How can a small helical binder grip a site where greasy side chains lie among charged and polar ones? It must cover the hydrocarbon without depriving polar groups of partners. The target is benzylsuccinate synthase activating enzyme from the Terrabacteria group, possibly just one domain of it. All structures and changes in binding here come from computation, not measurement.

Target: MDGMIFDIQRFSLDDGPGIRTTVFLKGCGMRCAWCHNPEGLTADPEIMFYPQKCVGCGKCFQLCPNGCHRMEDSSRVFDRTRCVRCGACAAQCWAGALVMTGRCVSAQEVVEEIAKDALFYENSGGGATFSGGEPLRQPDFLLEMLAGCKERGFTCAIETAGQVPWKAFEKVLPLTDLFLYDLKIVDGALHRKMTGAGNERILNNLRRLAGRAKQLIVRTPEIPGVNDTPEEKRRLVETLGSLGRKVEHVYLPYHALGNGKYDSLGMEKPEF

Starting binder, 76 residues: MSKEELKEKLMVLLFSAAYQKKLAKKAKTQKQRDKYLYIAEVAMKIYNKLPRTEEVLELIDEIFKENEEIFKILNQ

Modelled complex:
Amino acid sequence: MDGMIFDIQRFSLDDGPGIRTTVFLKGCGMRCAWCHNPEGLTADPEIMFYPQKCVGCGKCFQLCPNGCHRMEDSSRVFDRTRCVRCGACAAQCWAGALVMTGRCVSAQEVVEEIAKDALFYENSGGGATFSGGEPLRQPDFLLEMLAGCKERGFTCAIETAGQVPWKAFEKVLPLTDLFLYDLKIVDGALHRKMTGAGNERILNNLRRLAGRAKQLIVRTPEIPGVNDTPEEKRRLVETLGSLGRKVEHVYLPYHALGNGKYDSLGMEKPEF
Amino acid sequence: MSKEELKEKLMVLLFSAAYQKKLAKKAKTQKQRDKYLYIAEVAMKIYNKLPRTEEVLELIDEIFKENEEIFKILNQ
């Protein structure tokens, strides 16, 4: 079965125990103001454009069937409104100024790529981590990759924000060794303001998962002025205490958003 | 495992060990240094477990000869 990914990161130390390969699945149901992977927000492939890497070779002007690449008033222009996302320009851009983000791949291809580093997993307690936007938005694709990894003896971790139907969790639970569950904001009104969605489903799924997961780690990105207040920290402690078992919790360091990825996708950088 | 596959695995082990050690020398925090050194340590652990057959020794020599300039840079 095929699915959509936007990156595979080798030698990850921050996405679960040991040395891991992290697969980033495309598509997300939330629009967090602090998102560092905006290329994961949409389900479809996109062309990222980094004009500062352009060497001016002119190949993209000739390759594009819709004239998306032009010079206007001495400025280099990428007209996304004409783009059919065929990827012809990105495939020939050796300088990396044009990059196709998002590729359709089979679960088998991904598992074979993960398997290349099996010796590192065996010697570090590592394995595969599935992240991205929201990996549980592709639950059948994810399930097949989990099965392939488990067949080879790799541990499997899923990073999720939990904004999906519970059925998606039920599907993957038997094959998942670790859930890295992002609990960003406990206050429902603040969560809606900062992510575009309420958090009732996220909190309900967390409570259910706490009773079912083999291992569960709750993670909270520290977002200055948003969730670092005494009130949010208190709400977080109360929520974690309500889960019916002791659950490990970690804070993740926050880094301010750079302009690169949002600009490269033709997106307005969020303010908060 | 094929000779080509074995050579690729040896290259990954040797390059990752050298590269991660170089990153550790340049790291600004102890946390970053520890992460890089850990990856290098695991790579060396795997490398040290490999049987030293004539094929493995031949491939190691081949890798160092073919990539001499890169390894000089990494070991600075």

Each round alters the parent, the best design so far. Substitutions are always in the binder.

Q: Val12, in the binder's first helix, touches target Phe120. In its second helix, Tyr38 meets target Leu13, Ile19 and Ser124, and Lys45 grazes target Asn123. After Val12→Phe, Tyr38→Asn and Lys45→Leu, how well is it predicted to bind?

A: Probably far less well, with no reliable placement on the target. Losing the broad Tyr38 ring may uncover hydrophobic surface, but the three substitutions cannot be separated here.

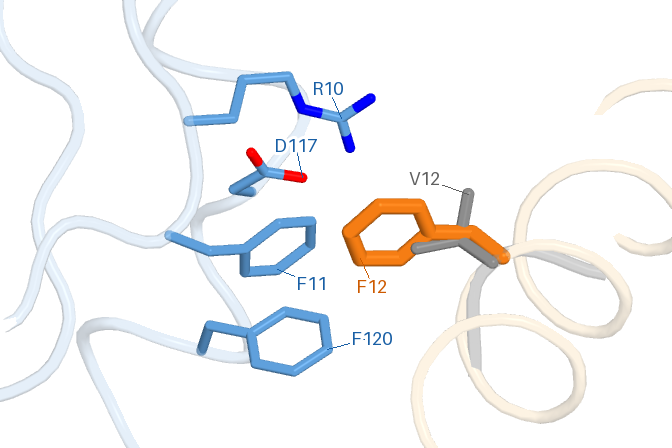
Val12→Phe overlaid on the parent's pose near target Phe11 and Phe120, with the old side chain gray, the new orange and target residues blue. Throughout, dashed lines are the polar contacts of just the one model drawn; the description keeps to bonds found in a majority of the models.

Q: First-helix Lys9 brushes target Lys116, and Val12 touches target Phe120. Determine whether the Lys9→Leu, Val12→Phe variant retains, exceeds or falls short of the parent's predicted binding.

A: It exceeds it and becomes the parent. Phe12 lies against Phe120 and Leu9 grazes target Leu119, while Tyr38 loses Ser124. A larger hydrophobic face or the removal of a positive charge near Lys116 could each help.

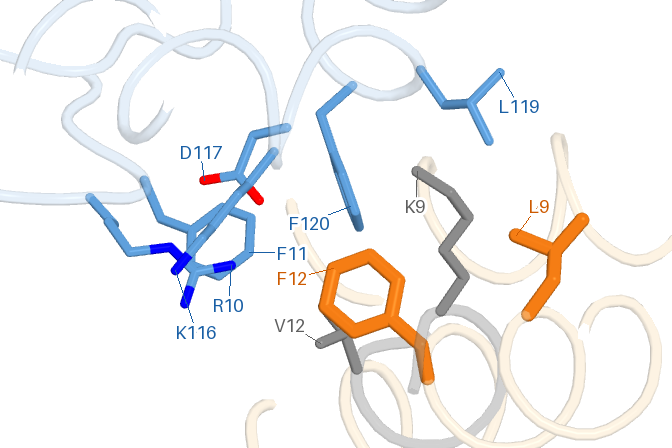
Lys9→Leu and Val12→Phe near target Lys116, Leu119 and Phe120.

Q: First-helix Gln20 only skims target Phe11, a loop residue. If Gln20→Tyr were made, would you expect a stronger or weaker binder?

A: Stronger, the prediction says, and Tyr20 is kept. It rests against Phe11, probably covering that ring better than an amide could. Binder Phe12 also reaches Phe11 now, and Tyr38 regains Ser124.

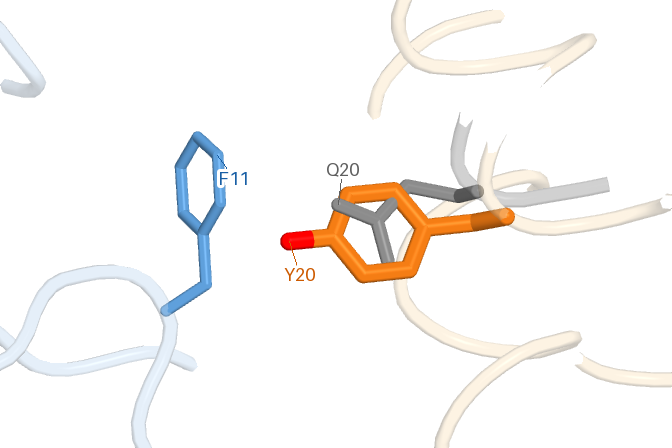
Gln20→Tyr beside target Phe11.

Q: In the second helix, Ala43 contacts target Phe120 and Lys49 hydrogen-bonds to target Asn123. After Ala43→Arg and Lys49→His, how well should the model bind?

A: Probably much less well, and its position becomes uncertain. Arginine may crowd Phe120, or histidine may be too short to reach Asn123.

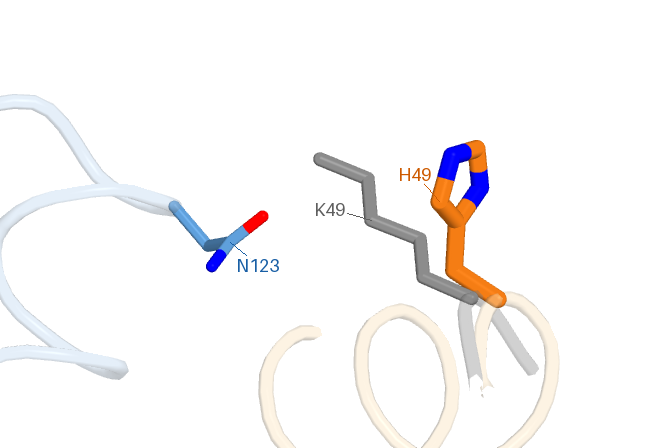
Lys49→His overlaid on the parent's pose beside target Asn123.

Q: Second-helix Lys35 touches target Leu13 and forms a salt bridge with target Asp14, while Lys49 bonds to Asn123. Does the Lys35→Asp, Lys49→Arg variant retain, exceed or fall short of the parent's computed binding?

A: It falls far short, with no dependable pose. Aspartate would put like charges together at Asp14, and arginine changes the shape of Asn123's partner. Either could be responsible.

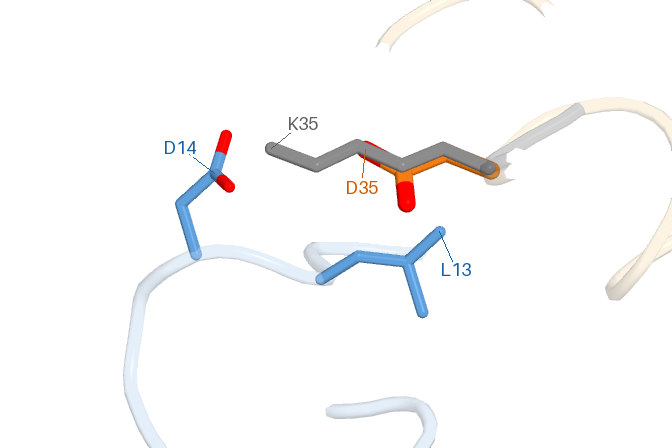
Lys35→Asp overlaid on the parent's pose near target Leu13 and Asp14.

Q: Glu5 in the first helix and Lys31 in the second make no lasting target contact, whereas Lys35 meets Leu13 and Asp14. With Glu5→Lys, Lys31→Glu and Lys35→Gln, would you predict a stronger or weaker binder?

A: Much weaker, and no convincing complex emerges. Glutamine gives up the salt bridge, but the two charge reversals may also matter, perhaps by disturbing the binder's helices.

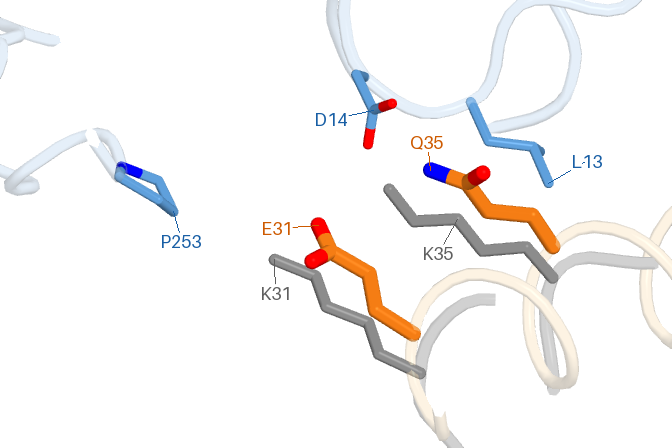
Lys31→Glu and Lys35→Gln overlaid on the parent's pose, with target Leu13, Asp14 and Pro253.

Q: Tyr20 rests against target Phe11. After Tyr20→Ile, how well is the binder expected to bind?

A: Probably far less well, with no trustworthy placement. Hydrophobicity alone seems insufficient. Isoleucine is short and branches next to the backbone, so it may miss Phe11 or suit the helix poorly.

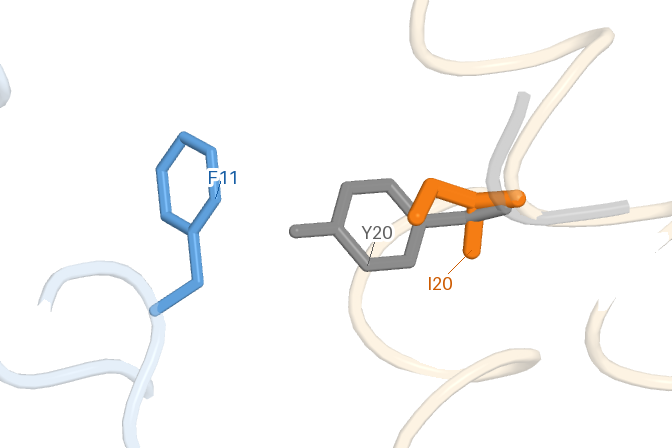
Tyr20→Ile overlaid on the parent's pose beside target Phe11.

Q: Lys35 offers its hydrocarbon stem to target Leu13 and its charge to target Asp14. Determine whether Lys35→Met retains, exceeds or falls short of the parent's predicted binding.

A: It roughly retains it, and the parent stays. Met35 keeps the Leu13 contact without the salt bridge. That bridge thus looks dispensable when a long, unbranched side chain takes over, so its loss alone is unlikely to explain the earlier setbacks.

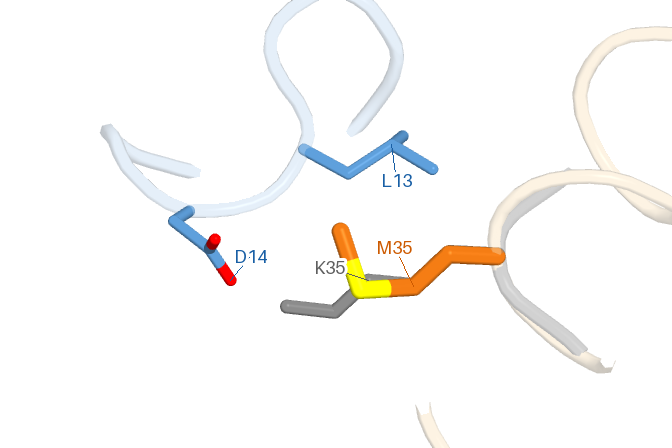
Lys35→Met near target Leu13 and Asp14.

Q: Lys49 donates a hydrogen bond to target Asn123. If Lys49→Leu were made, would you expect a stronger or weaker binder?

A: Far weaker in the prediction, which finds no secure pose. Leucine cannot make that bond. Since the variants containing histidine or arginine also fared badly, lysine's particular reach and amino tip may matter.

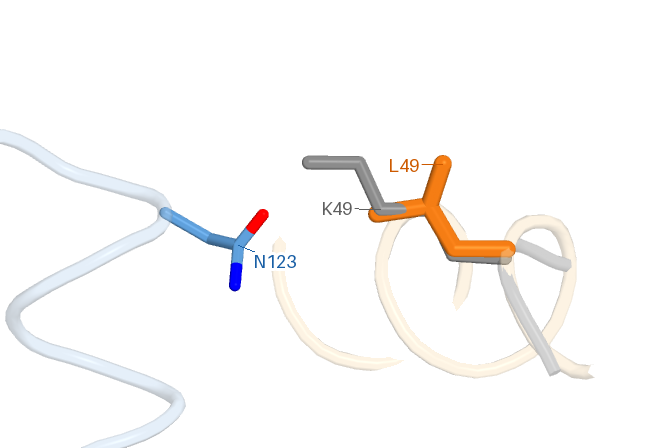
Lys49→Leu overlaid on the parent's pose beside target Asn123.

Q: Second-helix Ile46 nestles among Leu119, Phe120 and Asn123 on a target helix. After Ile46→Met, how well does the modelled binder bind?

A: Probably much less well, and it cannot be placed with confidence. This spot may need isoleucine's compact, branched shape, which the longer, more flexible methionine lacks.

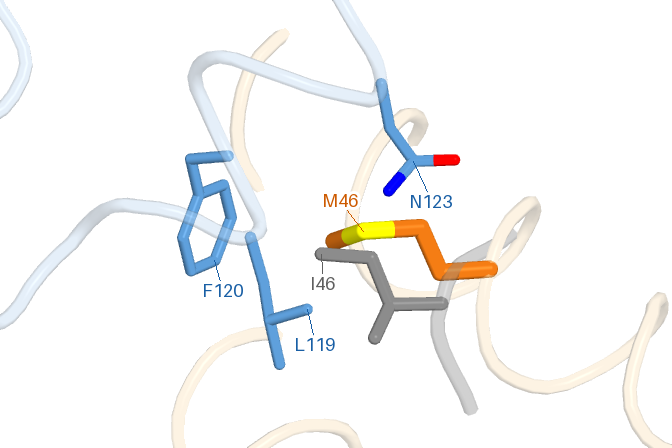
Ile46→Met among target Leu119, Phe120 and Asn123.

Q: The binder's own Leu13, in its first helix, touched target Phe120 at the start. Tyr20 meets target Phe11, and Lys35 meets target Leu13 and Asp14. Does combining Leu13→Phe, Tyr20→Phe and Lys35→Leu retain, exceed or fall short of the parent's predicted binding?

A: It falls far short, leaving the pose unresolved. A ring at position 13 might crowd the interface, but the contacts do not identify a cause.

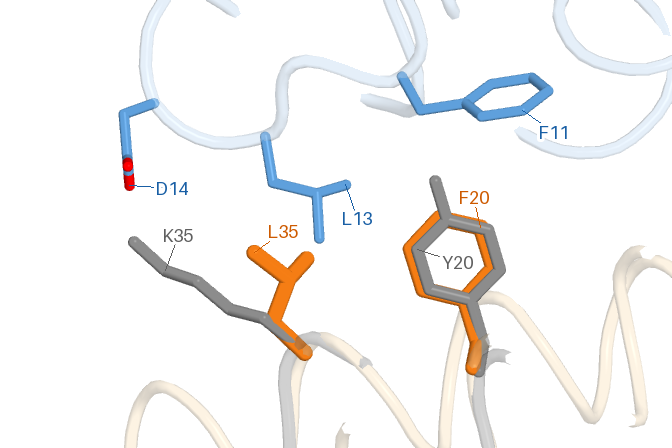
Tyr20→Phe and Lys35→Leu overlaid on the parent's pose near target Phe11, Leu13 and Asp14.

Q: Phe12 lies against target Phe11 and Phe120, and Lys49 bonds to target Asn123. With Phe12→Leu and Lys49→His, would you predict a stronger or weaker binder?

A: Much weaker. The binder takes a different pose, in which neither new residue keeps a stable target contact. Losing the ring may contribute, though replacing Lys49 could be enough.

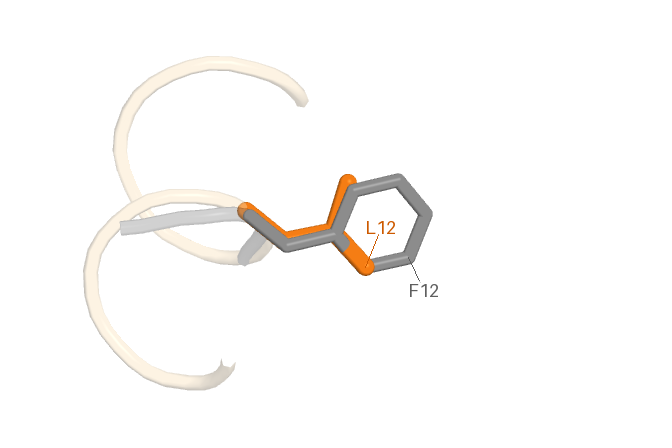
Phe12→Leu, with the parent laid onto the variant's pose and no target residue near enough to draw.

Q: Phe12 contacts target Phe11 and Phe120, and Tyr20 also contacts Phe11. After Phe12→His and Tyr20→Lys, how well is the binder predicted to bind?

A: Probably about as well as before, so the parent stays. His12 still meets both rings and adds hydrogen bonds to target Arg10 and Asp117. Lys20 reaches Phe11, presumably with its long stem. Gains at one position may offset losses at the other.

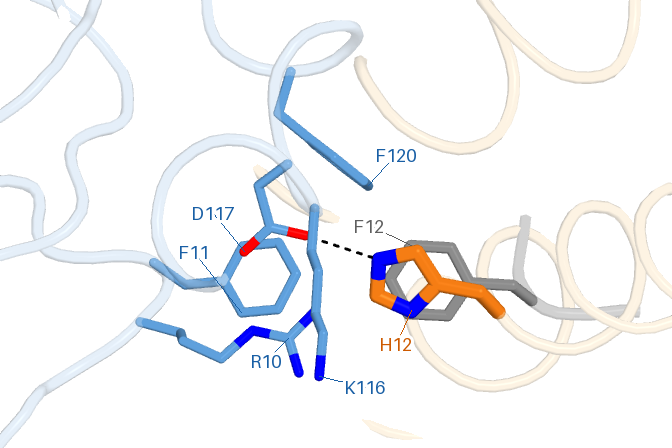
Phe12→His among target Arg10, Phe11, Asp117 and Phe120.

Q: Phe12 touches target Phe11 and Phe120, Tyr20 touches Phe11, and first-helix Lys22 has no persistent target contact. Determine whether Phe12→Tyr, Tyr20→Met and Lys22→Met together retain, exceed or fall short of the parent's computed binding.

A: They exceed it, and all three are kept. Tyr12 gives up Phe11 but stays against Phe120, and it hydrogen-bonds to target Asp117 and the backbone of target Lys116. Met20 covers Phe11, Met22 makes no lasting contact, and Leu9 loses Leu119. A ring with a polar tip plausibly suits this mixed surface, although no variant isolates its contribution.

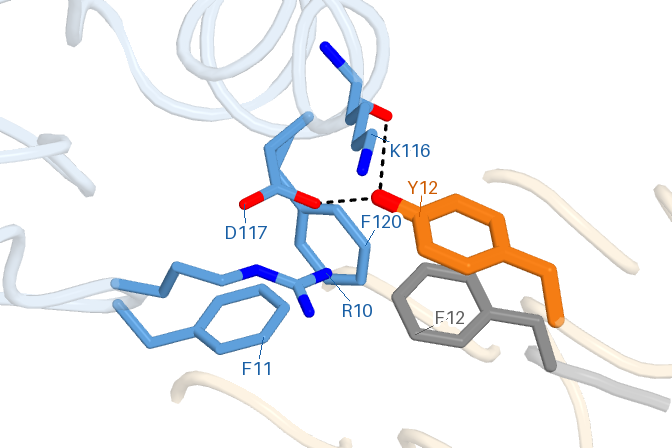
Phe12→Tyr near target Lys116, Asp117 and Phe120.

This last variant is the best overall, carrying Lys9→Leu, Val12→Tyr, Gln20→Met and Lys22→Met. It is predicted to bind far better than the starting design, with a confidently modelled interface.

Final binder: MSKEELKELLMYLLFSAAYMKMLAKKAKTQKQRDKYLYIAEVAMKIYNKLPRTEEVLELIDEIFKENEEIFKILNQ

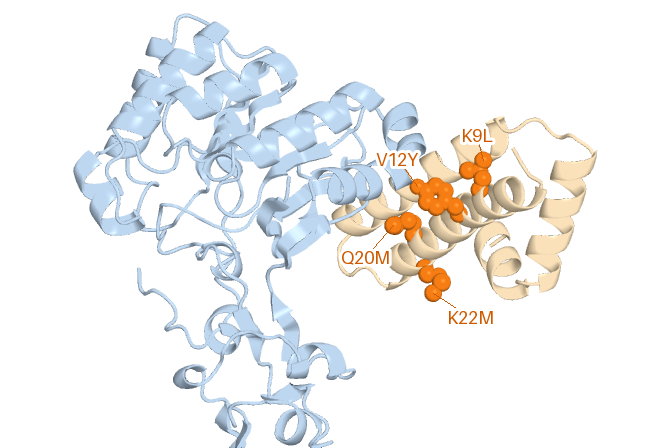
The final complex, with the target pale blue, the binder pale orange and side chains that differ from the start as orange spheres.

The predictions favor a binder whose second helix lays down a closely fitted hydrophobic strip. Tyr38 and Ile39 cover the target's loop residues Leu13 and Ile19, with Ile39 also reaching Phe11, while Val42, Ala43 and Ile46 surround target Phe120. At the ends of the strip, they favor lysine at binder position 49 for target Asn123, and lysine or methionine at 35 for target Leu13.

On the first helix, they favor a ring at position 12 against target Phe120, with a hydrogen-bonding tyrosine in the best design. Position 20 appears to need enough reach and nonpolar surface to cover target Phe11, as tyrosine and methionine provide.

The clearest things to avoid are isoleucine at 20, methionine at 46 and leucine at 49, each predicted to weaken binding greatly on its own. Shrinking Tyr38, enlarging Ala43 or placing an acid at 35 also looks risky, though these were tried only alongside other substitutions.